Interviewer: Which surface of the target does this nanobody cover?

Designer: The target is a Lar family restriction alleviation protein from Zoogloeaceae. The nanobody lies across its strands and neighboring loops, a surface with exposed backbone, a small hydrophobic patch and several acidic side chains.

Interviewer: The target sequence is: MIPDALPCPFCGGAATVEDEPWVFGVRIARGLCLDCGAHGKEVQFRPGPDDGARDEAHYAAACAWNTRA

The starting nanobody is: QVQLQESGGGLVQAGGSLRLSCAASERLDNFKIMGWFRQGPGKEREFAAAISIKIDRTYYADSVKGRFTISRDNDKNTVYLQMNSLKPDDTAVYYCAALVRSKGGYYYEPNFYDYWGQGTQVTVSS

Co-folded model of the target and the binder:
Amino acid sequence: MIPDALPCPFCGGAATVEDEPWVFGVRIARGLCLDCGAHGKEVQFRPGPDDGARDEAHYAAACAWNTRA
Amino acid sequence: QVQLQESGGGLVQAGGSLRLSCAASERLDNFKIMGWFRQGPGKEREFAAAISIKIDRTYYADSVKGRFTISRDNDKNTVYLQMNSLKPDDTAVYYCAALVRSKGGYYYEPNFYDYWGQGTQVTVSS
Repeated sequence: MIPDALPCPFCGGAATVEDEPWVFGVRIARGLCLDCGAHGKEVQFRPGPDDGARDEAHYAAACAWNTRA
Repeated sequence: QVQLQESGGGLVQAGGSLRLSCAASERLDNFKIMGWFRQGPGKEREFAAAISIKIDRTYYADSVKGRFTISRDNDKNTVYLQMNSLKPDDTAVYYCAALVRSKGGYYYEPNFYDYWGQGTQVTVSS
């Protein structure tokens, strides 16, 4: 089950999960506020031949985003 | 009530290009994210591209990366999808979508978006 990302804990704005390149073939996934640009804890992953690793990383990033400090 | 109107669809030969437009009834800065989805014959609606309006991030489905470019013109309240190197598999109805509400979700899922256009047909012949 993939959790819904919650609204931004800082500004209440809209939020999503994204990933981007990092270094040496590693990518990072994170929650991201579409209003203020705040981001959550970064989850590193290596893309495989299918979407499995990315999906797991997005799930973990959403969970971390939903866990407020 | 937000209205979205797609235009620019049509028939094009494989390898050709089209530019789709999505005109919004409100200023683009009223939206959180706008996206393009497509639905081919007998298939579910699938994500193609999106642009976050306030933080200016773009996202693409793997199937269109390097061929499609999403962009916008704030003065015209319009988002564009430039489609290059078109393939028969790109044949679909293309829908514009927009998120207004402050909520969380996944930009590649249709249920994230609040408003939808009626769609424009793109047909790519071999």

How should we read the trials?

Designer: All structures and outcomes are computed, and none is confirmed by experiment. Each trial mutates the current lead, meaning the best binder design so far, and is compared with it. Numbering is sequential along each chain and follows no antibody scheme.

Interviewer: What does S to D at position 102, in CDR3, do?

Designer: It is expected to help, and this design becomes the current lead. Like the serine, the aspartate rests against target G13, but it brings a negative charge near target D35, which would normally be a cost. Binder R57 gains packing against target E18, though the contacts don't clearly explain the improvement.

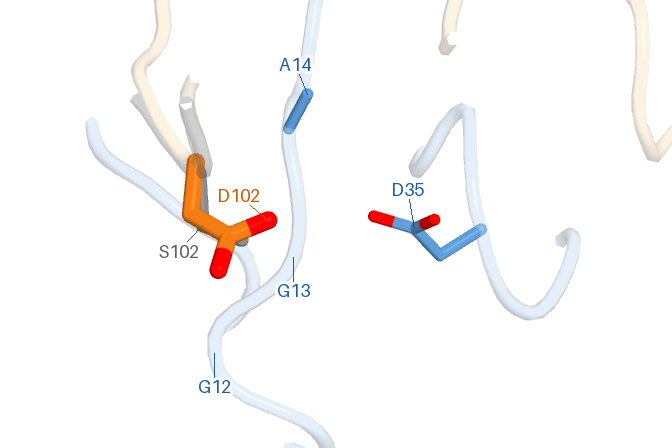
S to D at position 102 near target G12, G13, A14 and D35, with the old side chain gray, the new one orange and target residues blue. Throughout, dashed lines are the polar contacts of just the one model drawn; the text counts only contacts that most of the models share.

Interviewer: And L to I at position 99, also in CDR3?

Designer: Predicted affinity decreases sharply, so leucine stays. Binder L99 only grazes target A14 and L34, yet the isoleucine variant cannot be placed reliably on the target. Such light contact doesn't explain the loss; perhaps branching closer to the backbone disturbs the base of the loop.

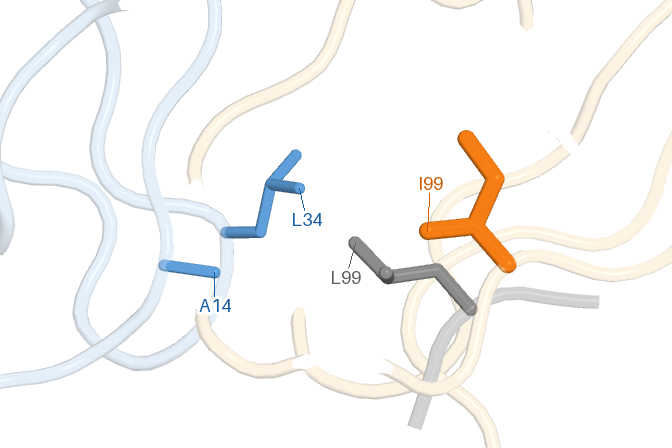
L to I at position 99, with target A14 and L34.

Interviewer: What about Y to V at position 107?

Designer: It scores below the current lead and is dropped. This CDR3 residue trades a backbone hydrogen bond to target T16 for packing against it. Next door, binder Y106 loses its packing and hydrogen bond with target P3, which suggests that valine shifts this stretch of the loop.

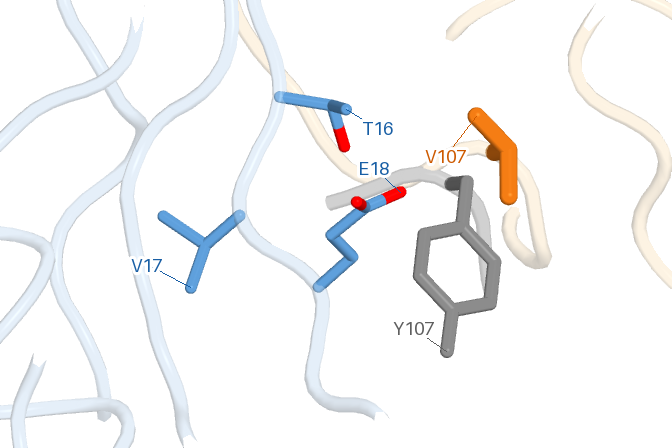
Y to V at position 107, with target T16, V17 and E18.

Interviewer: How does R to S at position 57 fare together with R to N at position 101?

Designer: The pair is computed to be unfavorable and isn't kept. In CDR2, R57 forms salt bridges with target E18 and E20, despite the nearby positive charge of target R30, while the short serine makes no lasting contact. In CDR3, either residue at 101 just brushes target A14. Losing the bridges is a plausible cost, but the trial doesn't separate the mutations.

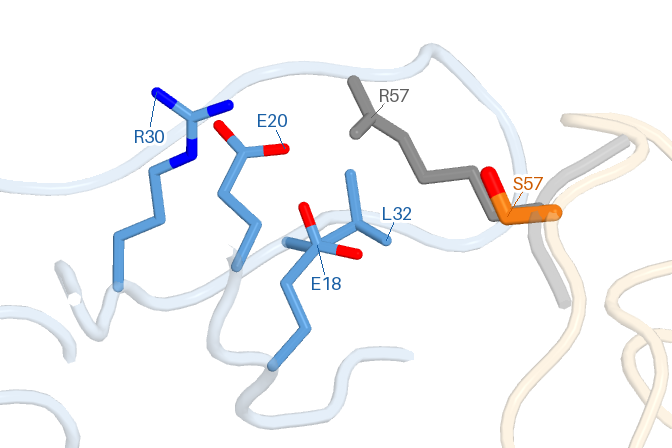
R to S at position 57, with target E18, E20, R30 and L32.

Interviewer: What happens with K to Y at position 103?

Designer: That is expected to hurt, so lysine remains. Both residues make the same backbone hydrogen bond from CDR3 to target A15, although binder R57 loses its packing on target E18. Removing a positive charge near an acidic surface might matter, but the contacts at 103 offer no explanation.

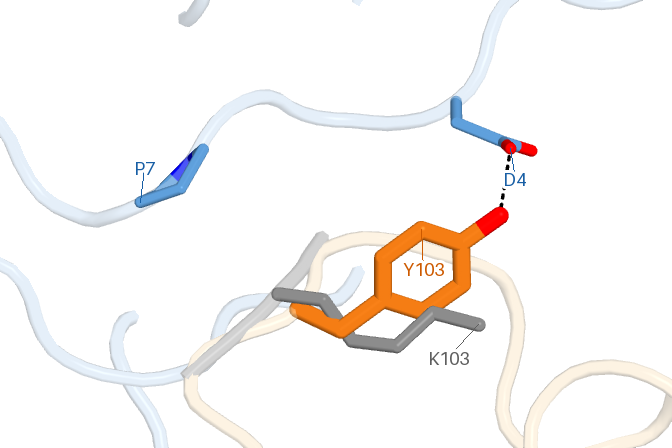
K to Y at position 103, with target D4 and P7.

Interviewer: And Y to F at position 59, combined with L to F at position 99?

Designer: This is a far poorer predicted binder, and neither mutation is kept. In CDR2, Y59 lies against target E18 and hydrogen bonds to it. Phenylalanine lacks the hydroxyl for that bond, and at 99 it adds bulk where leucine only skims the target. The variant has no dependable modelled arrangement, and either mutation could be responsible.

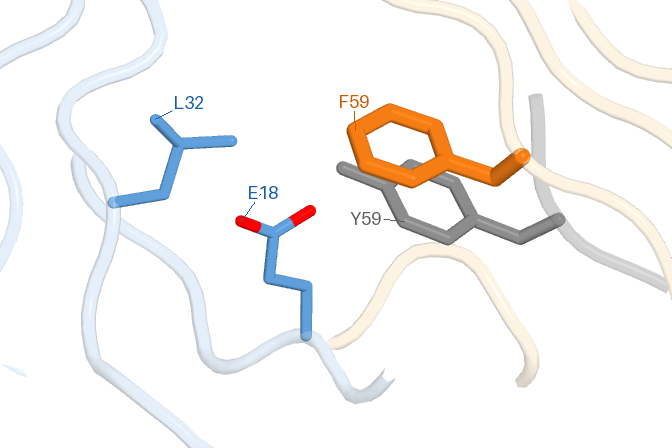
Y to F at position 59, with target E18 and L32.

Interviewer: What about Y to H at position 59, on its own?

Designer: Predicted affinity decreases, so tyrosine stays. Histidine still lies against target E18 but loses the hydrogen bond. Binder R57 also stops packing on that glutamate, while binder I55 gains contact with target G37. The shorter ring probably can't place a donor where the tyrosine hydroxyl reaches.

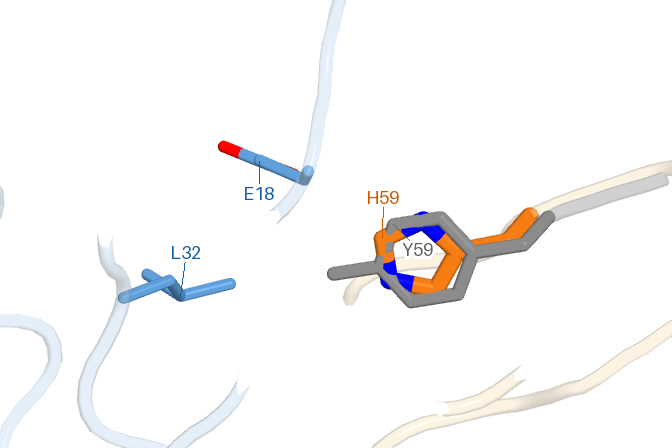
Y to H at position 59, with target E18 and L32.

Interviewer: Take I to L at position 33 with Y to K at position 107. What results?

Designer: Together they score below the current lead and are set aside. Leucine in CDR1 preserves contact with target L34. Lysine keeps the backbone bond to target T16 and adds a hydrogen bond to the backbone of target V17. However, binder Y106 trades target P3 for H58, and binder Y108 loses its hydrogen bond to that histidine. The rearrangement may outweigh the new bonds, though neither mutation can be singled out.

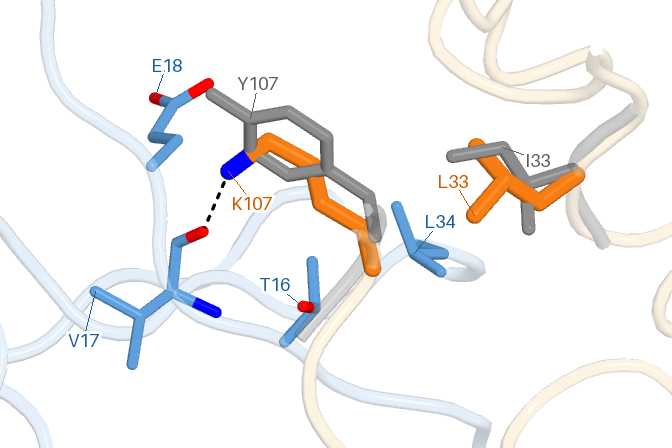
Y to K at position 107 and I to L at position 33, with target T16, V17, E18 and L34.

Interviewer: How about F to A at position 112?

Designer: It is computed to be strongly unfavorable, and phenylalanine is retained. This CDR3 ring sits against target T16 and L34, and with alanine the prediction finds no convincing complex. A methyl group probably leaves a gap where the ring covers hydrophobic surface.

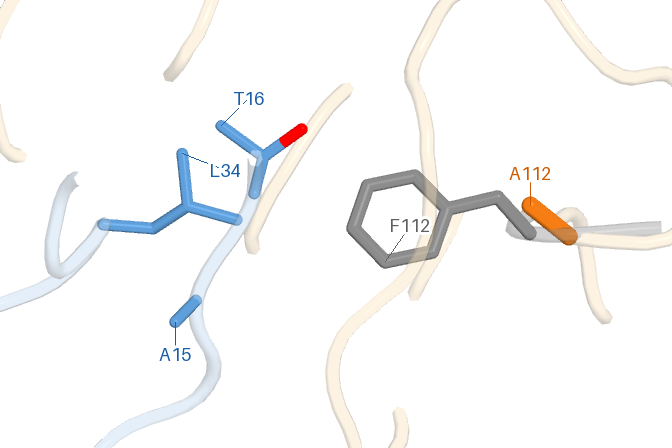
F to A at position 112, with target A15, T16 and L34.

Interviewer: And Y to K at position 106?

Designer: Predicted affinity increases greatly, making this the current lead. The tyrosine in CDR3 touches target I2, P3, D4 and V17 and hydrogen bonds to the P3 backbone. Lysine keeps contact with I2, bonds to its backbone and forms a salt bridge with D4. Binder Y107 gains packing on target T16, while binder Y108 lets go of target H58. A flexible, positive side chain seems to suit the acidic residue near the target's N terminus better than a ring does.

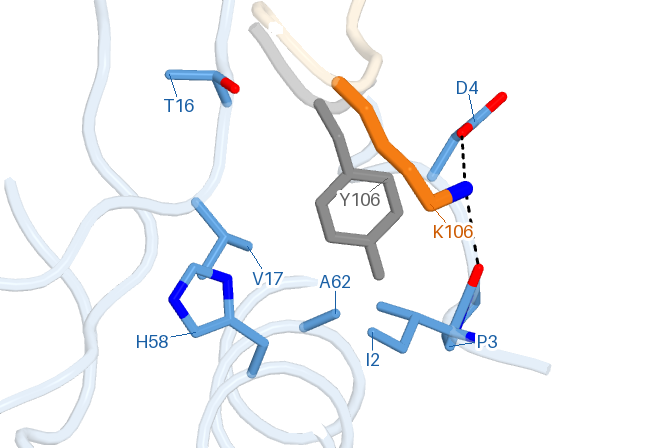
Y to K at position 106, with target residues including I2, P3, D4 and V17.

Interviewer: What does K to E at position 54 do?

Designer: It scores far below the current lead and is discarded. In CDR2, K54 forms a salt bridge with target D35, and the glutamate variant has no trustworthy placement. The likely reason is that an attractive charge pair becomes a repulsive one.

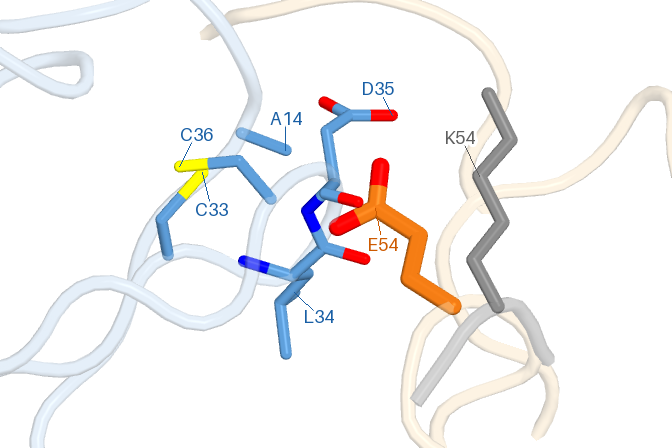
K to E at position 54, laid onto the earlier design's pose, with target residues including L34, D35 and C36.

Interviewer: And K to R at position 103?

Designer: Predicted affinity is essentially unchanged, so the current lead keeps lysine. The backbone hydrogen bond to target A15 persists. Since arginine is tolerated and tyrosine does worse, positive charge or flexibility may be useful here.

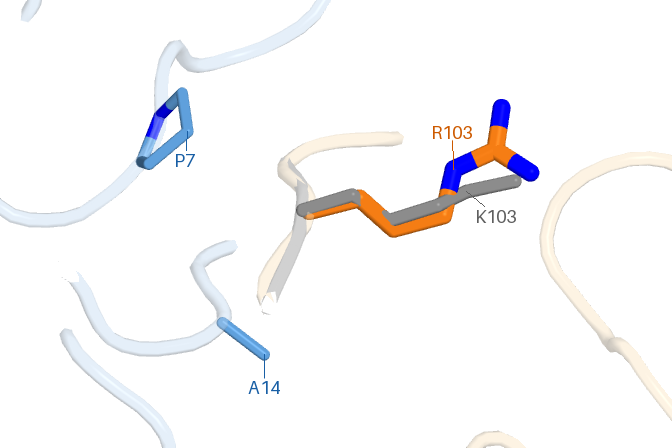
K to R at position 103, with target P7 and A14.

Interviewer: What comes of S to A at position 52 with I to V at position 55?

Designer: This is a better predicted binder, and both CDR2 mutations enter the current lead. Alanine, like serine, hardly reaches target L34. Valine keeps isoleucine's contact with L34 but gives up target L32. The contacts don't account for the gain, and neither mutation can take the credit alone.

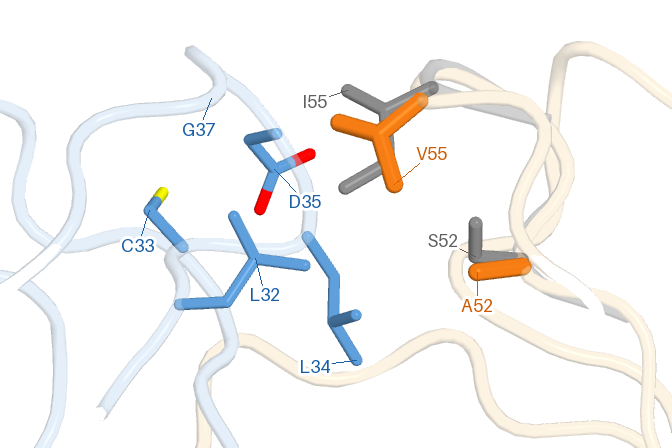
I to V at position 55 and S to A at position 52, with target residues including L32 and L34.

Interviewer: How does V to Y at position 55 compare?

Designer: It is expected to hurt, so valine stays. Tyrosine extends beyond target L34 to D35, C36 and G37, hydrogen bonding to their backbone. Meanwhile, binder K54 exchanges its salt bridge with target D35 for a bond to that residue's backbone, and binder F112 loses target L34. The large ring appears to gain its contacts at the expense of more useful ones.

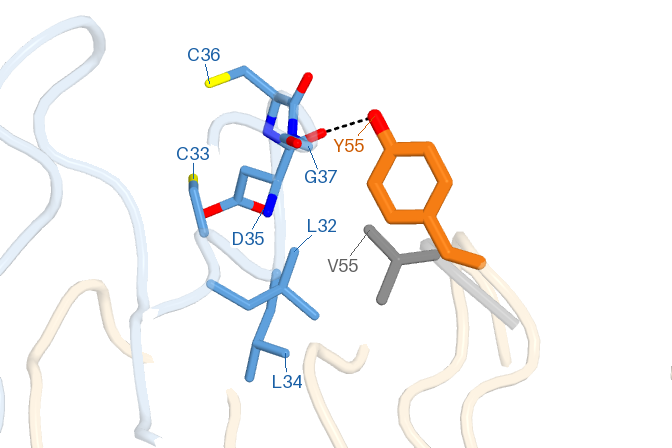
V to Y at position 55, with target residues including L34, D35, C36 and G37.

Interviewer: What about D to N at position 102 plus G to L at position 105?

Designer: Predicted affinity decreases steeply, and both are left behind. Asparagine stays against target G13 and removes the like charge near target D35. Leucine keeps glycine's backbone bonds to target A15 and T16 and adds packing on T16, but loses the backbone bond to target A5. Binder Y107 also loses its bond to T16, and binder K32 its contact with target L34. Crowding of CDR3 is plausible, though the two mutations' effects can't be separated.

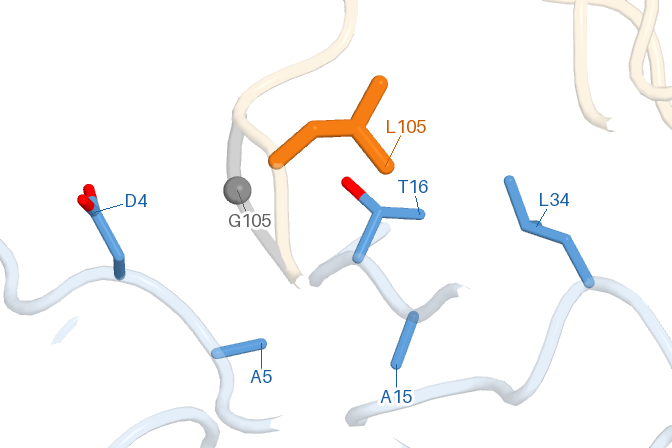
G to L at position 105, with target residues including D4, A5, A15 and T16.

Interviewer: And R to S at position 101?

Designer: It scores about level with the current lead and isn't adopted. Arginine and serine both make only glancing contact with target A14, so there seems little to lose or gain.

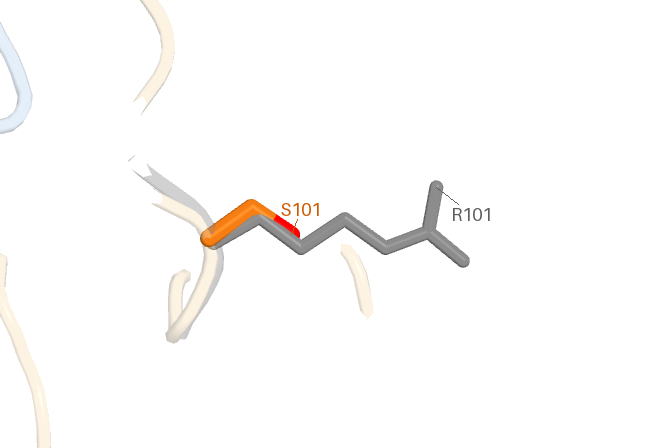
R to S at position 101, with no target residue close enough to be drawn.

Interviewer: What happens with R to G at position 101 and N to G at position 111?

Designer: The pair is computed to be neutral, leaving the current lead as it is. Binder position 101 still just grazes target A14, and 111 has no consistent target contact before or after. Both CDR3 side chains appear peripheral to the interface.

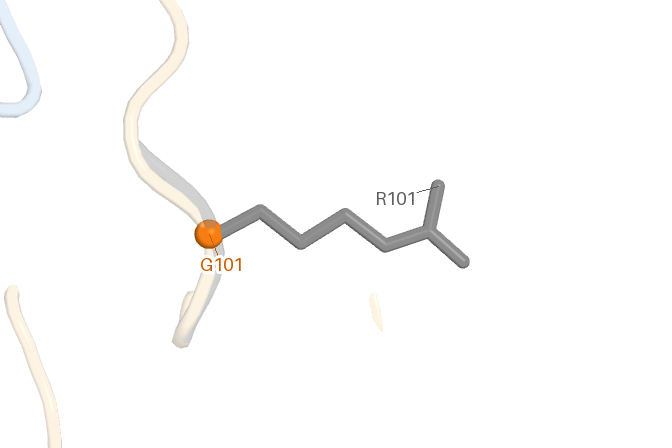
R to G at position 101, with no target residue near enough to show.

Interviewer: How about V to L at position 55?

Designer: It is a poorer predicted binder, so valine remains. Leucine keeps target L34 and adds target L32 and G37, while binder R57 gains packing on target E18. Those additions don't explain the decline, but alongside the tyrosine result they suggest that a compact side chain fits better here.

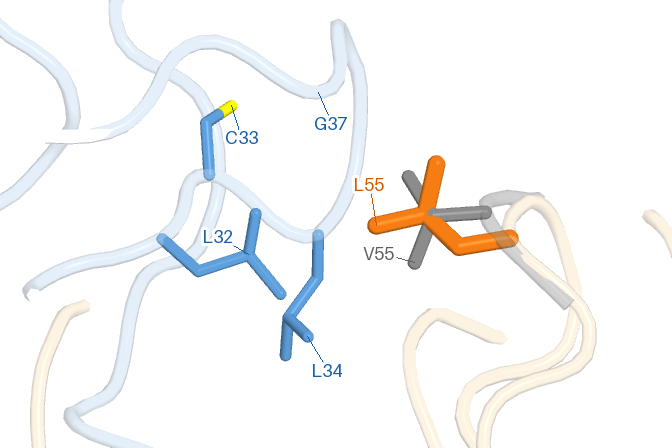
V to L at position 55, with target L32, C33, L34 and G37.

Interviewer: Which design comes out best overall?

Designer: The one carrying S to A at position 52, I to V at position 55, S to D at position 102 and Y to K at position 106. It scores far above the start, and its interface is predicted with confidence. Its sequence is: QVQLQESGGGLVQAGGSLRLSCAASERLDNFKIMGWFRQGPGKEREFAAAIAIKVDRTYYADSVKGRFTISRDNDKNTVYLQMNSLKPDDTAVYYCAALVRDKGGKYYEPNFYDYWGQGTQVTVSS

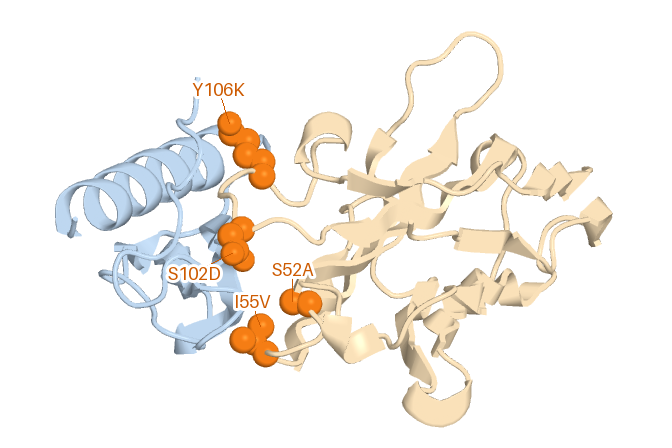
The whole final complex, with the target pale blue, the binder pale orange and the side chains that differ from the start as orange spheres.

Interviewer: So what does this target want from a binder?

Designer: The predictions favor positive side chains facing its acidic ones: binder K106 at target D4, binder K32 and K54 at target D35, and binder R57 at target E18 and E20, with binder Y59 donating a hydrogen bond to E18. Charge needs placing, though, since aspartate scores above serine at binder position 102 and the arginine at 101 appears dispensable.

Around target L34, they favor hydrophobic cover from binder I33, a compact V55 and the ring of F112, with leucine kept at 99. They also favor a CDR3 whose backbone bonds to target A5, A15 and T16, with lysine or arginine at 103, glycine at 105 and tyrosine at 107. The evidence for binder positions 33, 57 and 105 comes only from paired mutations, and that for K32 from contacts alone.

The changes they disfavor are an acid at binder position 54, losing the hydroxyl at 59, trimming the ring at 112 to a methyl and adding bulk at 55, even when that bulk touches more of the target.